# Reading a minibinder's interface with an Acinetobacter YbjN protein

A phenylalanine ringed by the binder's arginines is the landmark of this site. It sits on a strand of our target, a YbjN domain-containing protein from Acinetobacter, and we approach it with a 64-residue minibinder.

Target: MLYDEQQVNLTALVNVLKNAFFNVSDIEEDRFRVIVDEFPIFIKFDTEKKRIQLSSLDRVKEHTPSLYLELLEAVNTSNRSLINVHSSVEMYEGFIFLHVEQDISYSKGLIIEQFVELLRLFDKITVAVYRSYIEPVINKN

Starting design: SSREYIELYQDEEDVSDSRRTLNSFEELKEAIIEVIEEYLGTDDPEKALRKIRRAIARFMRGQQ

That landmark is target Phe39, reached by the binder's long loop and third helix, while the first helix lies across the target's strands. Each design is compared with the incumbent, the best so far, which stays unless beaten. All structures and binding effects here are computed, and none has been tested by experiment.

## The first helix and the interface's edges

Is it true that D17F and Q64W would leave binding unaffected?

Prediction: Yes, essentially unaffected, so the starting design remains the incumbent. In the binder's loop, Asp17 grazes target Phe39 and Asp58, and Phe17 grazes only Asp58. At the chain's end, tryptophan, like glutamine, hardly reaches target Arg131. Neither new ring seems to find much surface to cover.

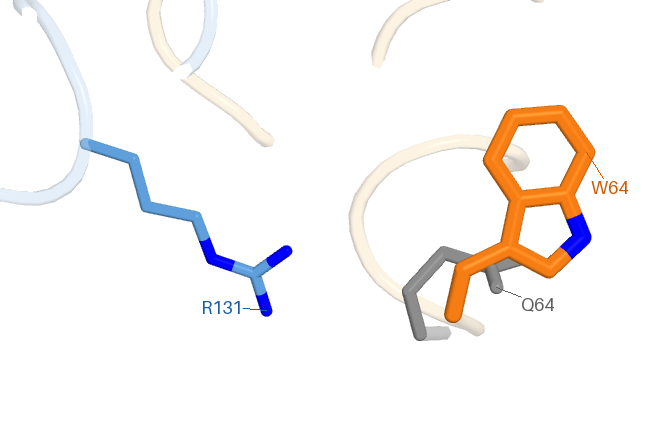
Q64W near target Arg131, with the old side chain gray, the new one orange and the target blue. The close-ups each come from a single predicted structure, whose polar contacts are dashed; the text goes by what most predictions agree on, which may be fewer bonds.

What verdict describes the effect of E4D and Q10G on binding?

Prediction: Improvement, and both substitutions carry forward. Shortening the first helix's Glu4 removes its salt bridge to target Lys44, and Gly10 gives up glutamine's packing against target Tyr92 and Phe97. Those losses do not explain a gain. Perhaps flexible glycine lets the chain settle, since binder Ser2 now packs against target Glu90, and binder Val15 against target Asp58.

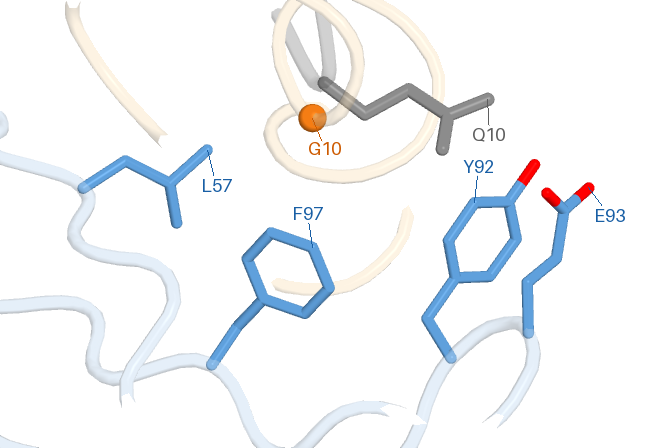
Q10G with target Leu57, Tyr92, Glu93 and Phe97.

True or false: with E7D and R61K, the binder no longer binds as well as the incumbent?

Prediction: True, it binds less well. The shorter Asp7 in the first helix only brushes target Tyr92, where glutamate rests against it. In the third helix, Lys61 keeps arginine's salt bridges to target Asp37 and Asp123 but loses the packing on Phe39 and a hydrogen bond to Asp37's backbone. Preserving both charges is apparently not enough.

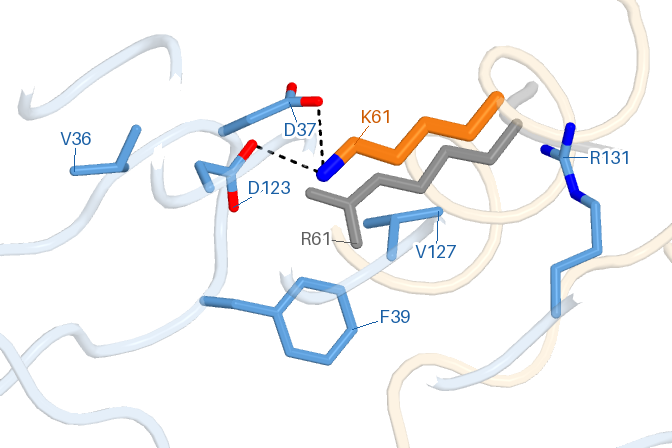
R61K among target Asp37, Phe39, Asp123, Val127 and Arg131.

## Where helix and loop cross the strands

Would G10A and R19S leave binding as it is?

Prediction: No, binding would drop. The loop's Arg19 pairs with target Asp58, hydrogen-bonds to Thr126 and lies against Phe39 and Tyr130, whereas serine merely skims Tyr130. Binder Arg20 takes over contacts with Asp58 and Phe39, and binder Ala10 meets target Tyr92 and Phe97, but these gains seem unable to replace so well enclosed an arginine.

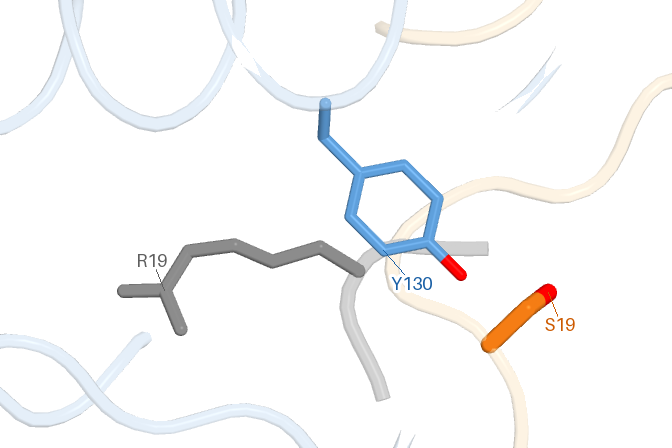
R19S beside target Tyr130, with the old binder laid onto the new pose.

What do Y9M and G10V do to binding?

Prediction: Decline. Tyr9, ending the first helix, hydrogen-bonds to target Arg31 and rests on Phe42; methionine, with neither hydroxyl nor ring, meets target Leu57 instead. Val10 loses even glycine's light contact with the target, and binder Ser2 loses its hydrogen bonds to target Ser88 and His99. Either substitution could be responsible.

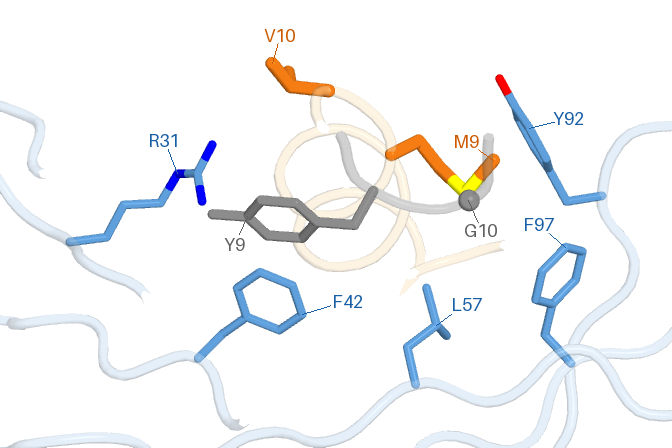
Y9M and G10V with target Arg31, Phe42, Leu57, Tyr92 and Phe97.

True or false: D14I and D17M leave the binder weaker than the incumbent?

Prediction: True, it binds less well. In the loop, Ile14 trades aspartate's salt bridge to target Arg33 for packing against Phe42. Met17 engages where aspartate hardly does, covering target Phe39 and Pro40 and making a backbone hydrogen bond with Arg59. The lost charge pair, along with hydrogen bonds lost at binder Ser2, may outweigh the added nonpolar contact.

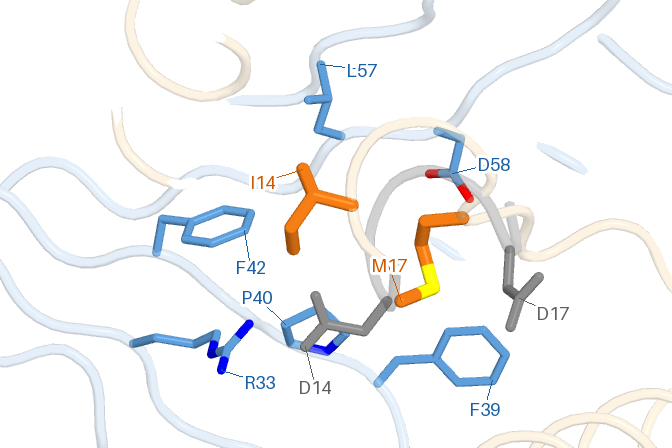
D14I and D17M near target Arg33, Phe39, Pro40 and Phe42, with the old binder laid onto the new pose.

Is it true that Y9H and A57G would make no difference to binding?

Prediction: No, binding would drop sharply. The binder cannot be placed reliably, so we have only the old contacts to consider. Histidine may not span target Arg31 and Phe42 as binder Tyr9 does. Gly57 lacks the methyl group that touches target Glu38, and it could also loosen the third helix.

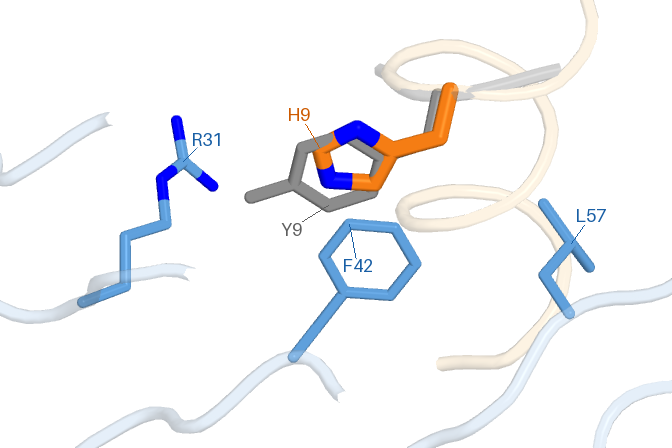
Y9H with target Arg31, Phe42 and Leu57.

Which word sums up binding with V15F and G62T?

Prediction: Decline. The loop's Val15 nestles among target Phe42, Leu57, Asp58 and Phe97. Phenylalanine keeps the backbone hydrogen bond to target Arg59 but loses Asp58 and Phe97, suggesting that the larger group fits this spot less well. In the third helix, position 62 only grazes target Arg131 as either glycine or threonine.

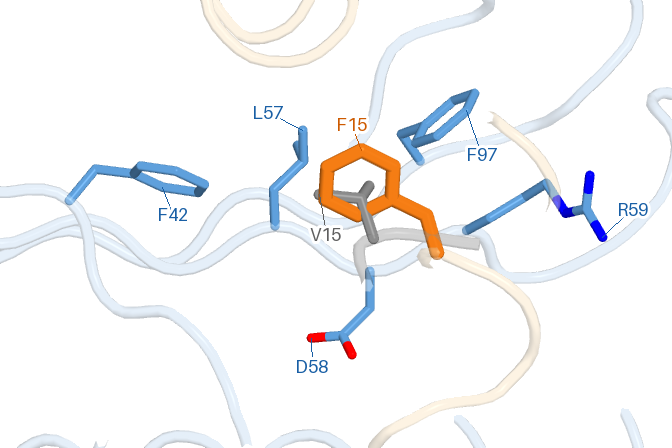
V15F among target Phe42, Leu57, Asp58, Arg59 and Phe97.

True or false: with Y9K and R53A, binding falls short of the incumbent's?

Prediction: True, and by a wide margin. No dependable bound structure emerges. Lysine would replace the ring on target Phe42 with a positive charge near target Arg31, while Ala53 cannot keep the third helix's salt bridge to target Glu38. Both are plausible costs, and we cannot separate them.

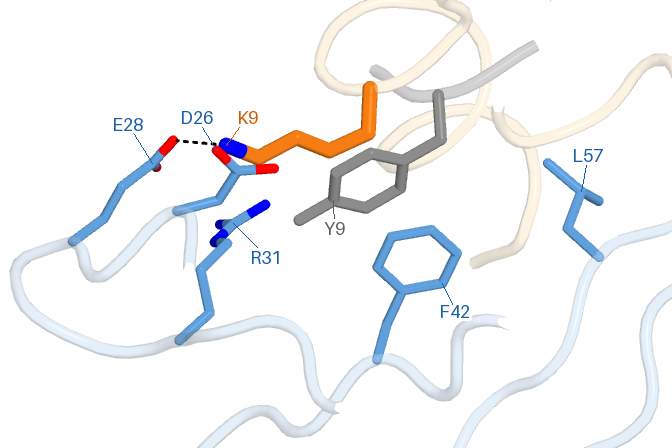
Y9K with target Asp26, Glu28, Arg31, Phe42 and Leu57.

Would binding be unaffected by D17P and A57T?

Prediction: No, binding would rise, making this design the incumbent. Where the loop's Asp17 scarcely meets target Phe39, Pro17 packs against both Phe39 and Pro40. In the third helix, Thr57 also reaches Phe39, replacing alanine's contact with target Glu38. Better coverage of that ring may help, as may proline's stiffening of the loop. Binder Ser2 meanwhile shifts its hydrogen bonding from target Ser88 and His99 to Glu90.

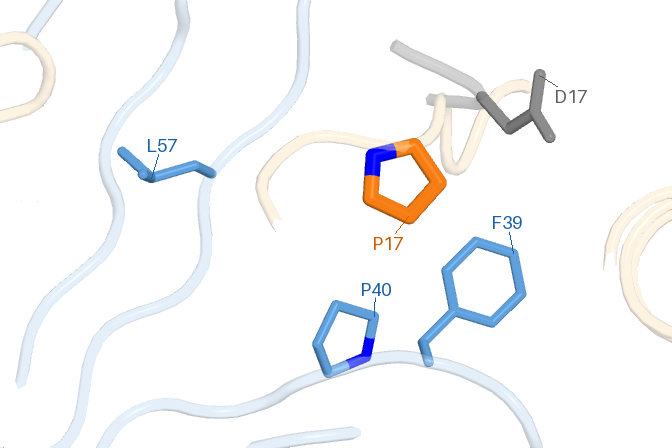
D17P with target Phe39, Pro40 and Leu57.

## The face of the first helix

How does binding respond to S2A and Y5W?

Prediction: Decline. Binder Tyr5 rests on target Phe42, Ser55 and Leu57; tryptophan leaves Leu57, spreads to Arg31, Lys44 and His99, and hydrogen-bonds to Gln53 and Ser55. Yet Ala2 exchanges serine's contacts with target Glu90 and Phe97 for His99, and binder Leu8 loses its packing. The bulky ring may displace the helix even as it gains contacts of its own.

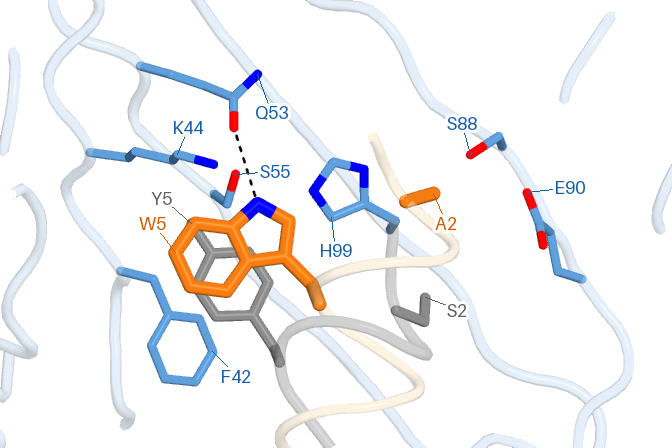
Y5W and S2A with target Phe42, Lys44, Gln53, Ser55, Glu90 and His99.

True or false: a design with D4E and L8K binds less well than the incumbent?

Prediction: True, far less well. Unlike the unengaged Asp4, binder Glu4 forms salt bridges with target Arg31 and Lys44. Binder Leu8 lies against target Glu28 and Arg31; lysine pairs with the former but brings its positive charge close to the latter. That repulsion may contribute, as may binder Ser2 losing contacts with target Glu90. New salt bridges need not add up to a gain.

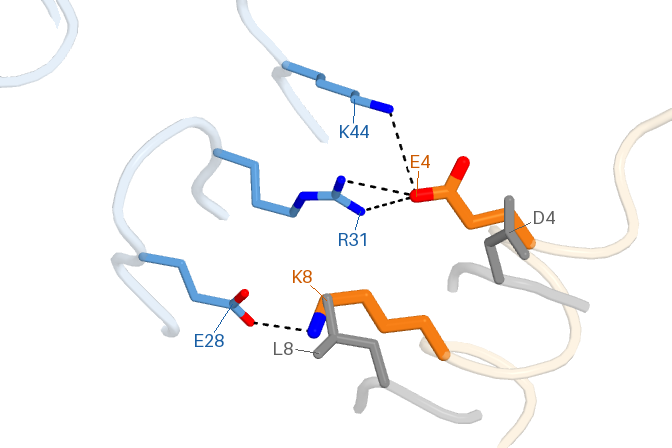
L8K and D4E with target Glu28, Arg31 and Lys44.

## The loop and the helices on either side

Is it true that R19A and L22F would leave binding unchanged?

Prediction: No, binding would fall steeply, with no trustworthy placement of the binder. Alanine cannot reproduce the loop arginine's salt bridge to target Asp58 or its reach to Phe39, Thr126 and Tyr130. Binder Leu22 has no lasting target contact to lose, so R19A is the likelier cause, though Phe22 could disturb the loop.

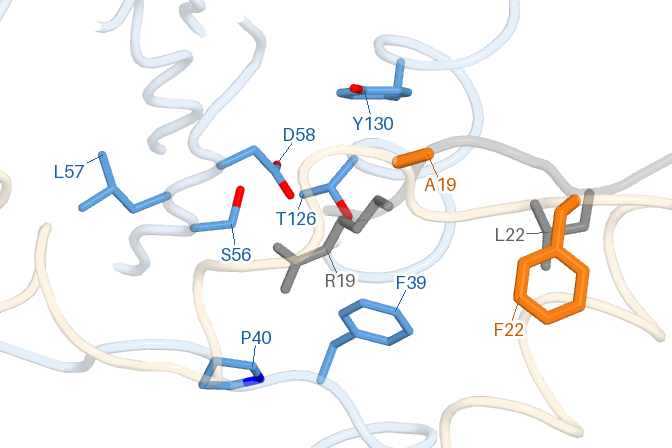
R19A and L22F with target Phe39, Pro40, Asp58, Thr126 and Tyr130.

What verdict fits the binding consequence of S2A and R19A?

Prediction: Decline, and a large one. Ala19 just brushes target Glu38 and Phe39, leaving arginine's network around Asp58 and Thr126 unmade. Ala2 again moves from target Glu90 and Phe97 to His99, and binder Arg61 loses its salt bridge to target Asp123. Removing Arg19 fares poorly with different partner substitutions, which suggests that it is an anchor.

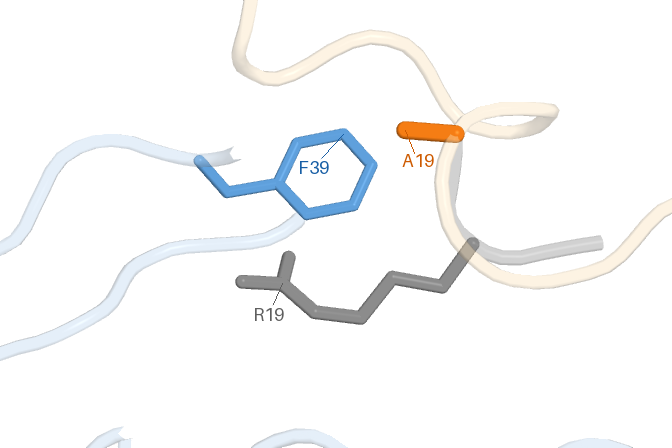
R19A beside target Phe39, with the old binder laid onto the new pose.

True or false: with S2F and T21Y, the binder no longer matches the incumbent?

Prediction: True, it binds much less well. The modelled complex is too uncertain to show new contacts. In the incumbent, binder Ser2 sits against target Glu90 and Phe97, and the loop's Thr21 hydrogen-bonds to target Glu135. An aromatic ring may be too large for either place.

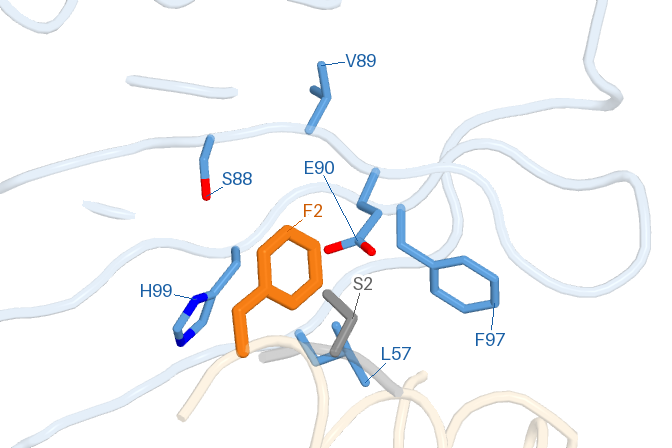
S2F with target Leu57, Ser88, Glu90, Phe97 and His99.

Would S1A and S16Q leave binding untouched?

Prediction: No, binding would drop greatly. The loop's Ser16 tucks against target Leu57, Asp58 and Phe97, its backbone hydrogen-bonded to that of Arg59. Glutamine keeps only faint contact with Asp58 and Arg59, as though its length holds the backbones apart. Binder Ser1 has only glancing contacts with target Glu90 and His99 for alanine to lose, so it probably matters less.

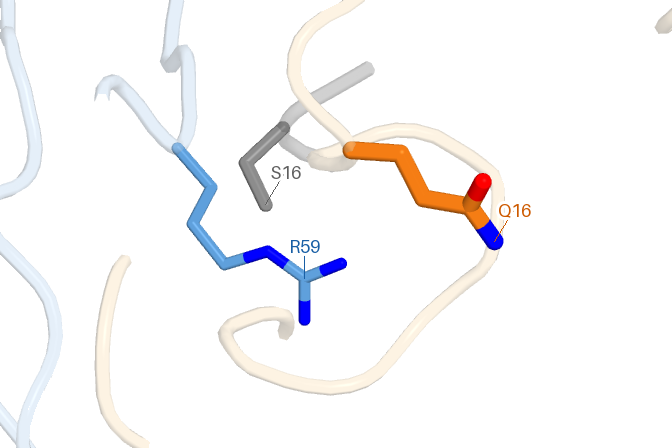
S16Q beside target Arg59, with the old binder laid onto the new pose.

Given one word, how would you describe binding after V15M and T57H?

Prediction: Decline. In the loop, Met15 keeps valine's contact with target Phe42 and adds Arg33. In the third helix, His57 meets target Glu38 rather than Phe39, and far away binder Ser2 loses its hydrogen bonds to target Glu90. The larger side chains may shift how the binder sits, though the contacts do not single out either one.

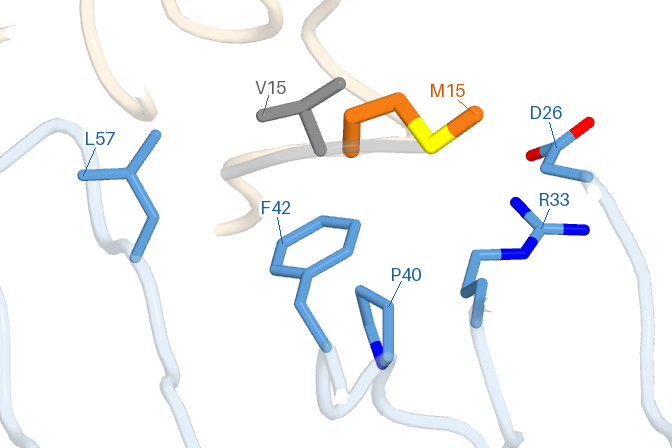
V15M with target Asp26, Arg33, Pro40, Phe42 and Leu57.

True or false: R20E and R61W put the binder behind the incumbent?

Prediction: True, it binds far less well. The loop's Arg20 lies along target Tyr130, Glu135 and Ile138 and hydrogen-bonds to Asn139; glutamate nearly lets go, perhaps repelled by Glu135. In the third helix, Trp61 retains the packing against target Phe39 and Val127 but cannot form arginine's salt bridges to Asp37 and Asp123. Both substitutions withdraw positive charge from acidic surroundings.

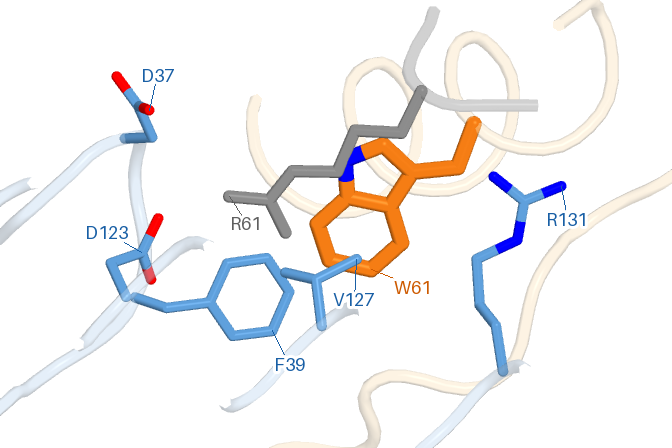
R61W among target Asp37, Phe39, Asp123, Val127 and Arg131.

Is it true that S2A and T21S would leave binding unaffected?

Prediction: No, binding would rise, and both substitutions are kept. This time Ala2 holds serine's place against target Glu90 and Phe97, losing the hydroxyl's hydrogen bond but keeping the backbone's and adding contact with Leu57. In the loop, Ser21 preserves threonine's hydrogen bonds to target Glu135 and adds one to Arg131. Either could supply the gain, and the earlier setbacks with S2A probably owe more to its partners.

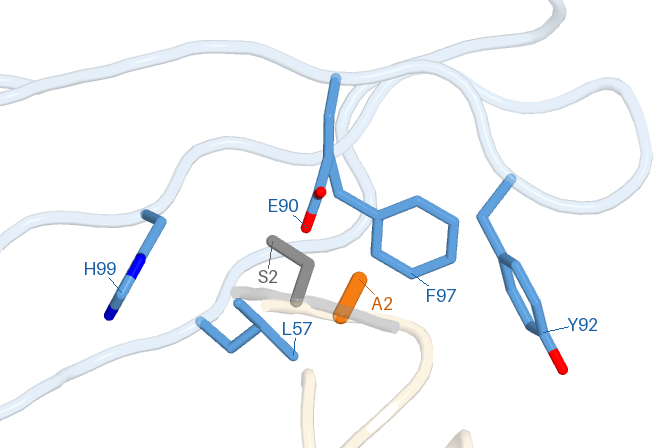
S2A with target Leu57, Glu90, Tyr92, Phe97 and His99.

## The interface as a whole

This incumbent is the best design overall. It carries S2A, E4D, Q10G, D17P, T21S and A57T, and is predicted to bind far better than the start.

Final design: SARDYIELYGDEEDVSPSRRSLNSFEELKEAIIEVIEEYLGTDDPEKALRKIRRAITRFMRGQQ

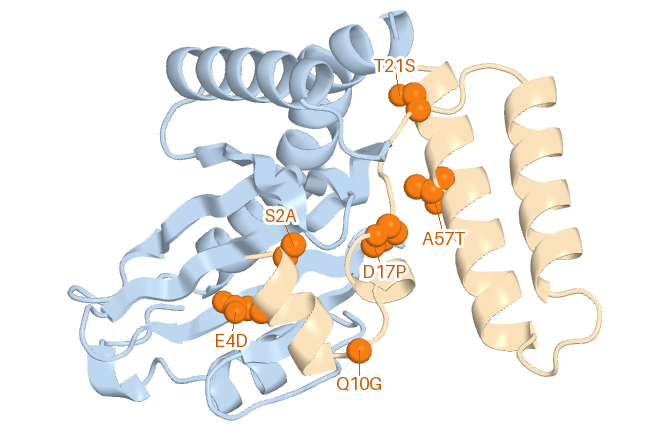
The final complex, with the target pale blue, the binder pale orange and side chains that differ from the start as orange spheres.

So what does this target want? Because the substitutions come in pairs, each preference is an inference. The predictions favor arginine at binder position 19, where it can pair with target Asp58 while lying against Phe39 and Tyr130. They also favor keeping binder Arg20 near target Glu135, Arg53 near target Glu38, and Arg61 near target Asp37 and Asp123.

Across the target's strands, they favor a tyrosine at binder position 9 and an uncharged leucine at 8. Where the chains approach closely, they favor compact binder residues: alanine or serine at 2, glycine at 10, valine at 15, serine at 16 and 21, and Pro17 and Thr57 against target Phe39. They weigh against removing those arginines, placing positive charge beside target Arg31, and adding bulk where a small residue already fits.